# Minibinder mutations against a DUF86 domain-containing protein

The target is a DUF86 domain-containing protein from Chloroflexota.

Target sequence: MGKDDTVYLHLIFDAIEQVERYTRGMSESEFLSRPMVQDAVVRQIEIIGEAAGNISVEFQGAHPKLPWAKMIGICKKIIPESFSTNLPGLWDAVQDDLPIHKLAIKNFL

Starting binder sequence: GLSEARRKILKGRIEFLEIIKKNVKLTPKEQAVADLFIRIFERALKLDDDNYRELYKEMREEIEALQ

Predicted structure:
Amino acid sequence: MGKDDTVYLHLIFDAIEQVERYTRGMSESEFLSRPMVQDAVVRQIEIIGEAAGNISVEFQGAHPKLPWAKMIGICKKIIPESFSTNLPGLWDAVQDDLPIHKLAIKNFL
Amino acid sequence: GLSEARRKILKGRIEFLEIIKKNVKLTPKEQAVADLFIRIFERALKLDDDNYRELYKEMREEIEALQ
Repeated sequence: MGKDDTVYLHLIFDAIEQVERYTRGMSESEFLSRPMVQDAVVRQIEIIGEAAGNISVEFQGAHPKLPWAKMIGICKKIIPESFSTNLPGLWDAVQDDLPIHKLAIKNFL
Repeated sequence: GLSEARRKILKGRIEFLEIIKKNVKLTPKEQAVADLFIRIFERALKLDDDNYRELYKEMREEIEALQ
């Protein structure tokens, strides 16, 4: 009875790519003025946080050269309890954090 | 200047990318993207908060051109 940790990594990767689709070609000012896009991005980031929380400590220990604490911690921190009060911070995470996490997990896919 | 929290975030991102470059097999495009992000974050550490968003906007266009 084992977990399939690579399934969770696929979910993270796919959710990041969906965020990129939603925001492609968009400026920060457009993002801040588009509540439907904001809601769609928040949904994907919630998926990322849930999937990251399910990656087993056994899997992390098998790959000790990767910075798992940072990877998982950032995914959880991107989901503040009140996105409506920090939309610029959400945008920064989309631009700066999600792409570099995608690079970290590609070898498992 | 940058807040302590923002500075810590930027340094963490650079360290993260350096670990990834050493331990993950990246294509030439992915390597160029990683290097460009490191440049963005290193330059952001030298700027105040007022200049960070303008720098990122310019560099984002370079990232899109690589992809």

All structures and binding effects described here are computed predictions, not measurements.

## Binder helix 1 and the adjoining loop

Mutating binder phenylalanine 16 to glutamate and alanine 34 to tyrosine is predicted to be very unfavorable for binding. Phe16 lies against target Pro67, Lys70, Met71, Ile100, His101 and Ala104, while Ala34 only grazes target Leu103. The candidate cannot be placed reliably. A charge in this largely nonpolar patch is probably costly, though the bulky tyrosine may contribute.

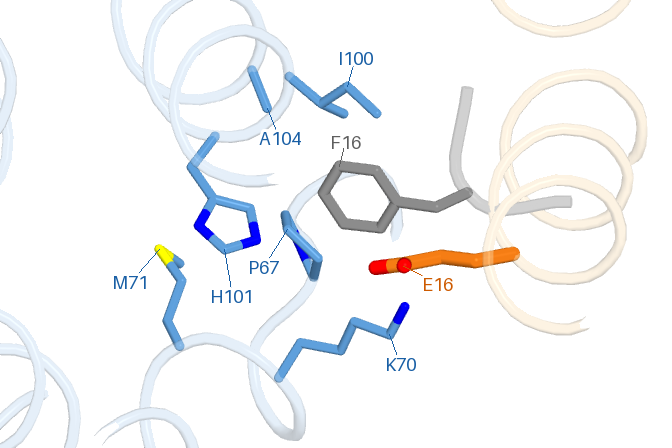
Phenylalanine 16 (gray) to glutamate (orange), with target Pro67, Lys70, Met71, Ile100, His101 and Ala104 (blue). These views use one predicted model apiece and draw its polar contacts as dashes; the discussion ignores those that don't recur across predictions.

In predicted binding, leucine 17 to tyrosine with lysine 25 to asparagine is a large step backward from the starting design, still the current lead. There, Leu17 rests on target Ile100 and the Lys25 backbone hydrogen-bonds to target Lys106. No dependable complex emerges. Tyrosine may crowd Ile100, but the mutations are not separated.

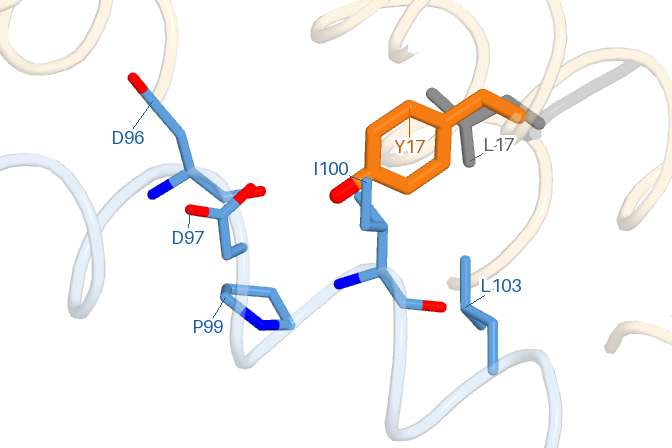
Leucine 17 to tyrosine, overlaid on the earlier pose, with target Asp96, Asp97, Pro99, Ile100 and Leu103.

Isoleucine 20 to proline with arginine 60 to proline is flagged for a large predicted affinity loss. Ile20 nestles against target Pro67, Leu103 and Ala104, and Arg60 hydrogen-bonds to target Gln95. The candidate's placement is uncertain. Both positions are helical, and proline, which lacks a backbone amide hydrogen, plausibly distorts either helix.

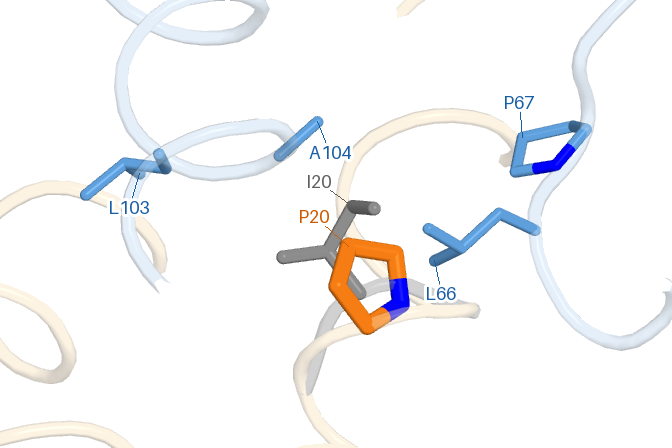
Isoleucine 20 to proline, overlaid on the earlier pose, with target Leu66, Pro67, Leu103 and Ala104.

The candidate carrying leucine 26 to alanine and glutamate 30 to histidine is expected to bind far more weakly than the current lead. Leu26 only brushes the target, whereas Glu30, on helix 2, contacts target Leu103 and forms a salt bridge with target Lys106. No reliable pose results. Losing the negative charge is one possible cause, and trimming the loop leucine is another.

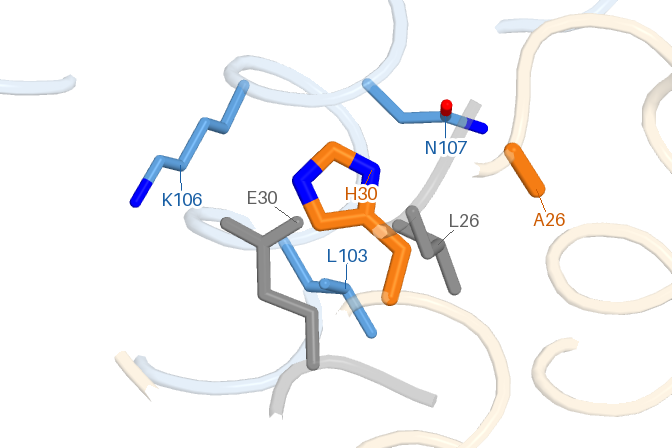
Glutamate 30 to histidine and leucine 26 to alanine, with target Leu103, Lys106 and Asn107.

Modelling isoleucine 20 to glutamine with valine 24 to isoleucine gives severely impaired binding. Val24 leans on target Asn107 in the current lead, and the candidate has no trustworthy pose. The valine mutation is conservative, so a polar amide among target Pro67, Leu103 and Ala104 is the likelier, though unproven, cause.

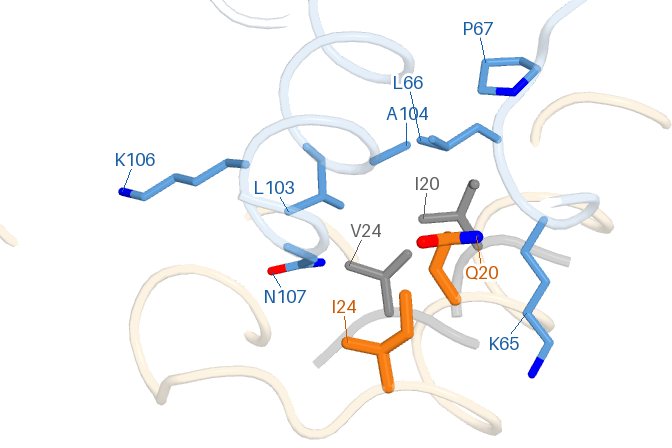
Isoleucine 20 to glutamine and valine 24 to isoleucine, with target Lys65, Leu66, Pro67, Leu103, Ala104, Lys106 and Asn107.

## Binder helix 3 and nearby positions

Aspartate 50 to glutamate greatly helps predicted binding, and this candidate becomes the current lead. Neither side chain at this loop position contacts the target consistently. Binder Tyr56 loses its packing against target Asp96, and the hydrogen bonding of binder Arg60 to target Gln95 changes. These contacts do not explain the gain.

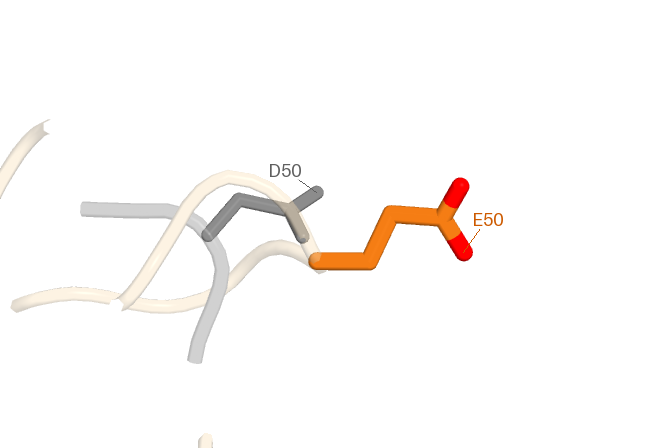
Aspartate 50 to glutamate, with no target residue close enough to draw.

On the Glu50 background, leucine 26 to arginine with tyrosine 56 to phenylalanine is computed to be strongly unfavorable. Position 26 remains marginal, grazing target Asn107 instead of Leu103. Without the hydroxyl, Phe56 trades a hydrogen bond to target Asp96 for packing against target Gln95 and Asp96, and binder Arg60 loses its salt bridge to that aspartate. Leaving the carboxylate with fewer polar partners may account for the loss.

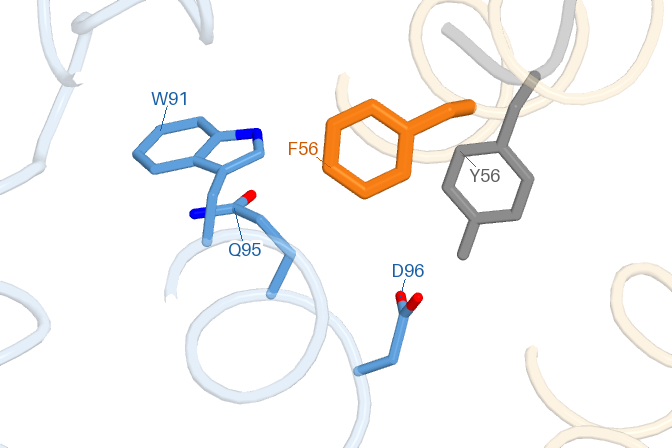
Tyrosine 56 to phenylalanine, with the old binder overlaid on the new pose, beside target Trp91, Gln95 and Asp96.

Phenylalanine 41 to lysine with arginine 60 to threonine is a major step backward in predicted binding. Lys41, on helix 2, replaces ring packing against target Asp96 with a salt bridge. The short Thr60 keeps none of the arginine's contacts with target Gln95 and Asp96, and binder Arg13 and Ile20 slip off target Ile100 and Pro67, respectively. The new ion pair evidently does not compensate.

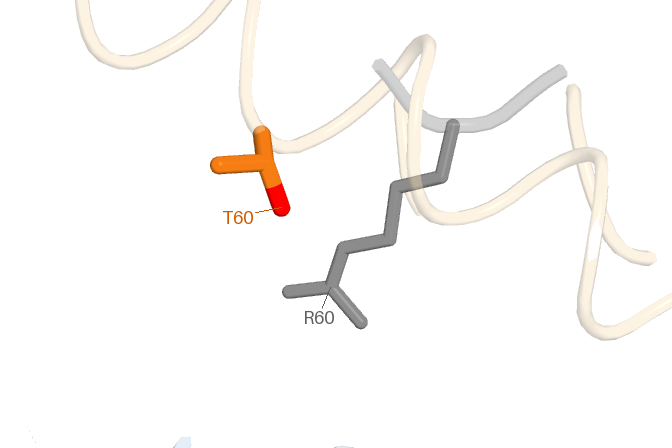
Arginine 60 to threonine, with the old binder overlaid on the new pose and no target residue close enough to draw.

## The phenylalanines of binder helices 1 and 2

A large affinity loss is forecast for glutamate 30 to glutamine with phenylalanine 41 to arginine. The candidate finds no reliable pose. Glutamine cannot keep the salt bridge to target Lys106, and arginine replaces the ring beside target Asp96 with a charge. Either could be responsible, and both echo earlier unfavorable pairs.

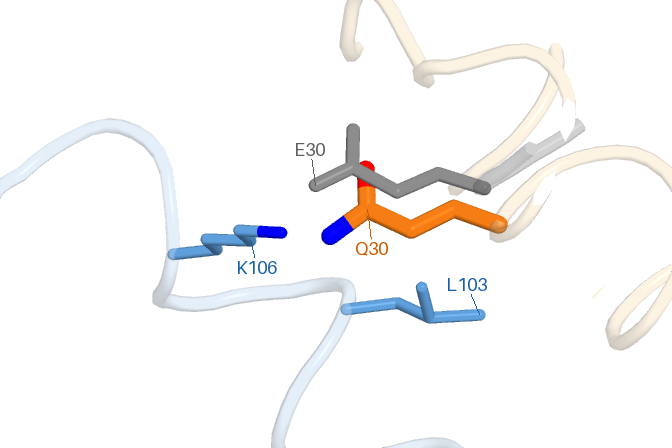
Glutamate 30 to glutamine, overlaid on the earlier pose, with target Leu103 and Lys106.

With phenylalanine 16 to proline and phenylalanine 37 to isoleucine, the candidate is predicted to bind much more weakly than the current lead. Phe37 normally covers target Pro99 and Ile100, so both rings flanking that isoleucine disappear, and no convincing complex forms. Proline may also kink helix 1.

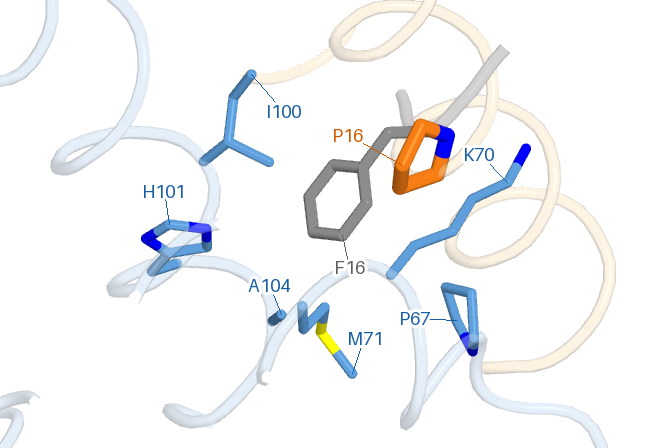
Phenylalanine 16 to proline, with target Pro67, Lys70, Met71, Ile100, His101 and Ala104.

Phenylalanine 16 to asparagine alone gives sharply impaired binding in the model. The small polar side chain only skims target Pro67, Lys70 and Ile100. Its neighbors shift too: binder Ile19 and Ile20 leave target Pro67, and binder Phe37 leaves target Ile100, with some contacts forming elsewhere. This isolates position 16 and suggests that its large hydrophobic ring seats the surrounding interface, consistent with the glutamate and proline results.

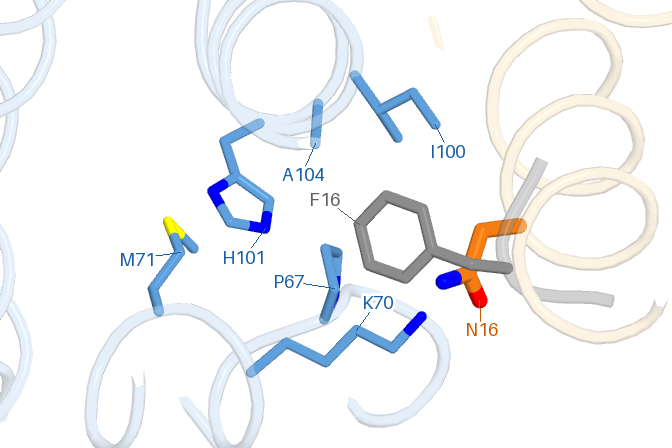
Phenylalanine 16 to asparagine, with target Pro67, Lys70, Met71, Ile100, His101 and Ala104.

Phenylalanine 37 to lysine with arginine 53 to tyrosine badly hurts computed binding. Lys37 hardly reaches target Pro99 and no longer covers Ile100. Tyr53, on helix 3, gives up salt bridges to target Glu28 and Asp92 and packing against target Pro88, merely grazing Asp92. Both sites appear chemically mismatched, with a charge facing a nonpolar surface and an uncharged ring facing acids.

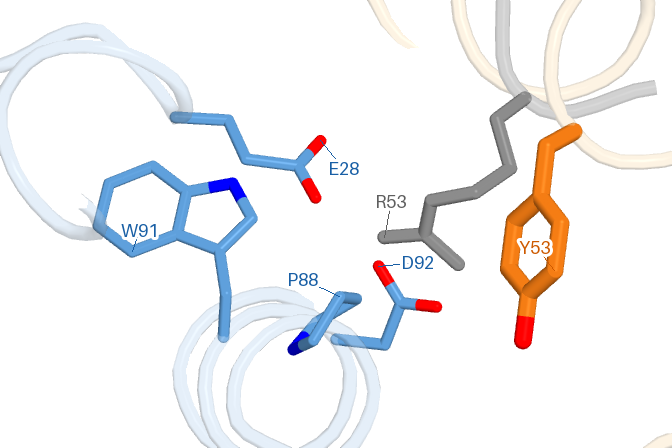
Arginine 53 to tyrosine, with target Glu28, Pro88, Trp91 and Asp92.

## Polar positions around the rim

Asparagine 23 to glutamate is predicted to be unfavorable for binding. Both side chains lie against target Lys65 from the end of helix 1, but the added charge yields no salt bridge. Binder Ile20 meanwhile loses contact with target Pro67, which may explain the decline.

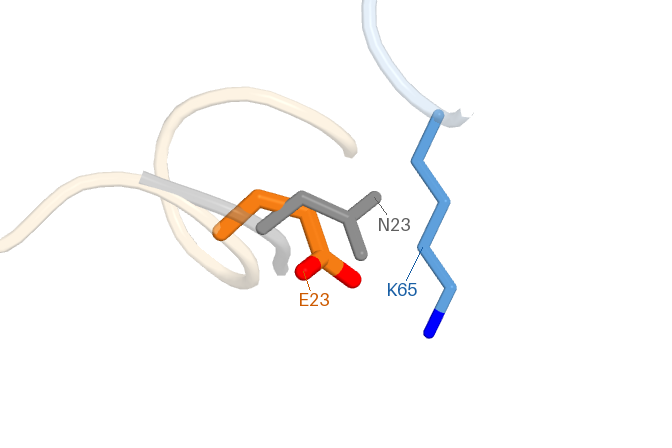
Asparagine 23 to glutamate, with target Lys65.

Glutamate 30 to aspartate with arginine 60 to tyrosine improves on the current lead in predicted binding and replaces it. Asp30 keeps the contact with target Leu103 and the salt bridge to target Lys106. Tyr60 exchanges the arginine's Gln95 contacts and Asp96 salt bridge for a hydrogen bond to target Asp96. Binder Tyr52 takes over from Tyr56 in bonding to that aspartate, and binder Arg6 and Arg13 gain salt bridges to target Asp92. This reorganization around the acids may underlie the gain, but the pair alone cannot assign credit.

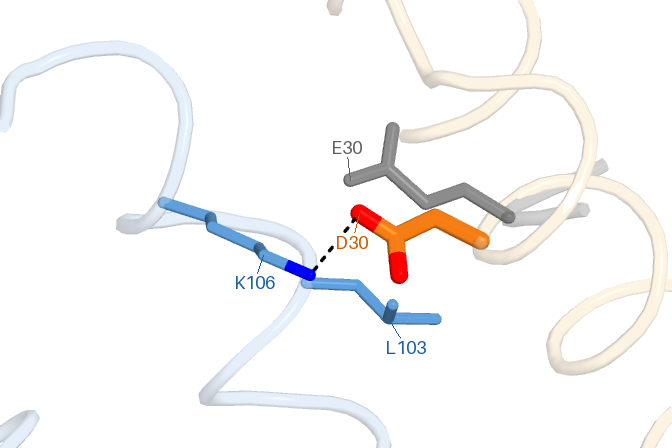
Glutamate 30 to aspartate, with target Leu103 and Lys106.

Lysine 25 to aspartate with valine 33 to isoleucine is flagged as making little difference to predicted affinity, so the current lead keeps Glu50, Asp30 and Tyr60. Before and after, position 25 only brushes target Asn107 and position 33 only brushes target Leu103. Such light contact probably explains why even a charge reversal is tolerated.

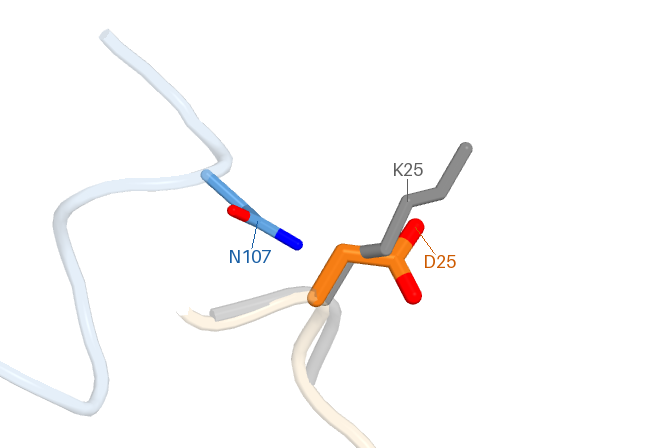
Lysine 25 to aspartate, with target Asn107.

## Positions set back from the target, and binder Tyr60

The leucine 10 to tyrosine candidate is expected to bind more weakly than the current lead. Neither residue makes steady target contact, yet binder Arg13 loses its salt bridge to target Asp92, while binder Arg53 gains packing against target Trp91. The larger ring may disturb helix 1 indirectly.

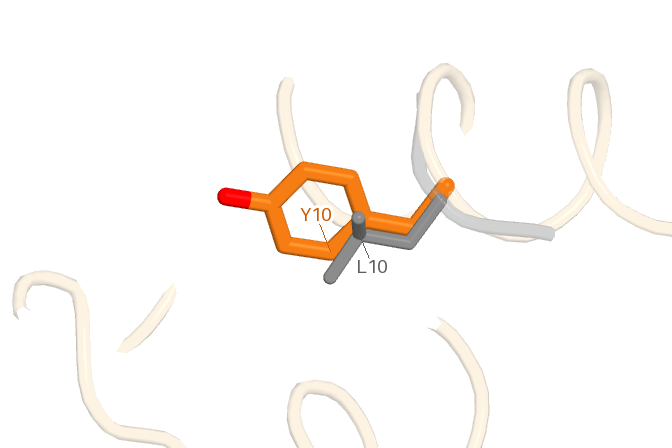
Leucine 10 to tyrosine, with no target residue close enough to draw.

Modelled binding is essentially unaltered by arginine 7 to glutamine, which is not carried forward. This helix 1 position stays clear of the target. Binder Arg6 loses its salt bridge to target Asp92, suggesting that this ion pair is dispensable.

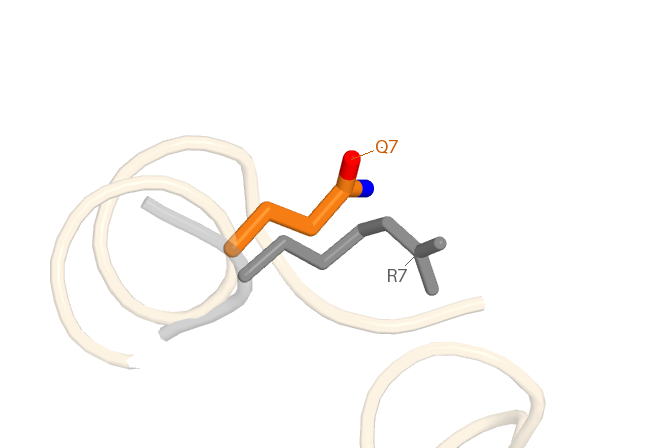
Arginine 7 to glutamine, with no target residue close enough to draw.

Combining arginine 7 to glutamine with tyrosine 60 to arginine greatly hurts predicted binding. Arg60 hydrogen-bonds to target Gln95 instead of Asp96, which binder Tyr56 engages again. Binder Arg13 loses its bridge to target Asp92, and binder Arg53 loses packing against target Asp92 and Gln95. Because Gln7 alone is neutral, the reversal at position 60 is the probable cause, implying that Tyr60 contributes to the earlier gain.

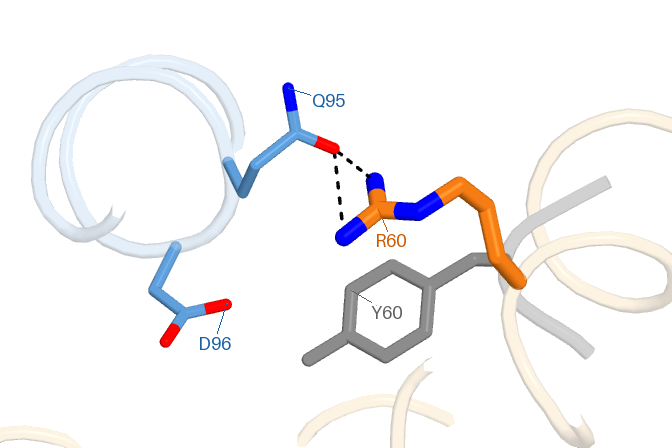
Tyrosine 60 to arginine, with target Gln95 and Asp96.

Isoleucine 40 to phenylalanine is computed to be highly unfavorable for binding. Neither side chain at this helix 2 position contacts the target steadily. Nevertheless, binder Tyr52 loses its hydrogen bond to target Asp96 and binder Arg53 its salt bridge to target Asp92. The extra bulk may displace helix 3.

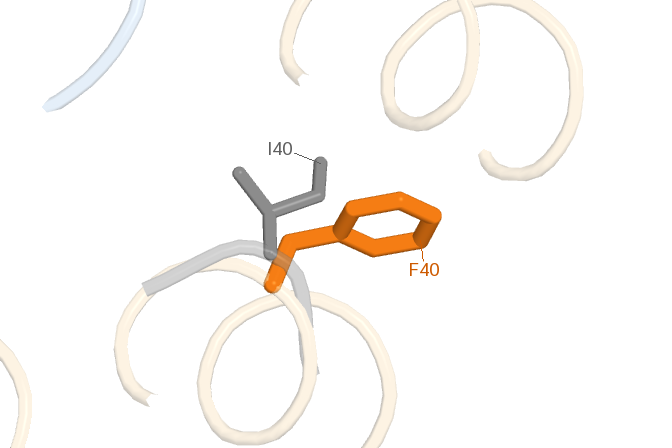
Isoleucine 40 to phenylalanine, with no target residue close enough to draw.

## The complex as a whole

The best design carries aspartate 50 to glutamate, glutamate 30 to aspartate and arginine 60 to tyrosine. It is predicted to bind far better than the starting design, with a confidently modelled interface.

Final binder sequence: GLSEARRKILKGRIEFLEIIKKNVKLTPKDQAVADLFIRIFERALKLDDENYRELYKEMYEEIEALQ

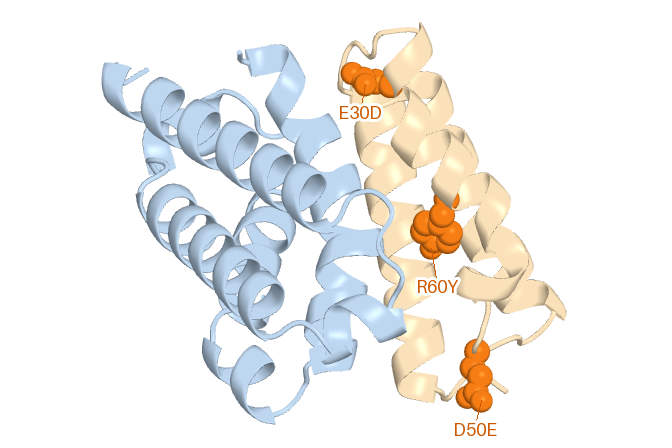
The whole final complex, with the target pale blue, the binder pale orange and side chains that differ from the start as orange spheres.

The predictions favor hydrophobic cover over target Pro67, Met71, Pro99, Ile100, Leu103 and Ala104. A large ring at binder position 16 has the clearest support. Leu17, Ile20 and Phe37 complete the patch, although they are varied only in pairs.

Around target Glu28, Asp92 and Asp96, the predictions favor positive charges and hydrogen-bond donors: binder Arg13, Arg53, Tyr52 and Tyr60, with Phe41 resting against Asp96. Tyrosine appears preferable to arginine at position 60. Target Lys106 seems best met by an acidic residue at binder position 30, and Glu50 is favored for reasons the contacts do not reveal.

The predictions argue against polar or charged residues in the hydrophobic patch, proline in the contacting helices, a basic residue at binder position 41 and glutamate at 23. They also disfavor aromatic bulk at binder positions 10 and 40, even without direct target contact, whereas positions 7, 25 and 33 tolerate the mutations tried.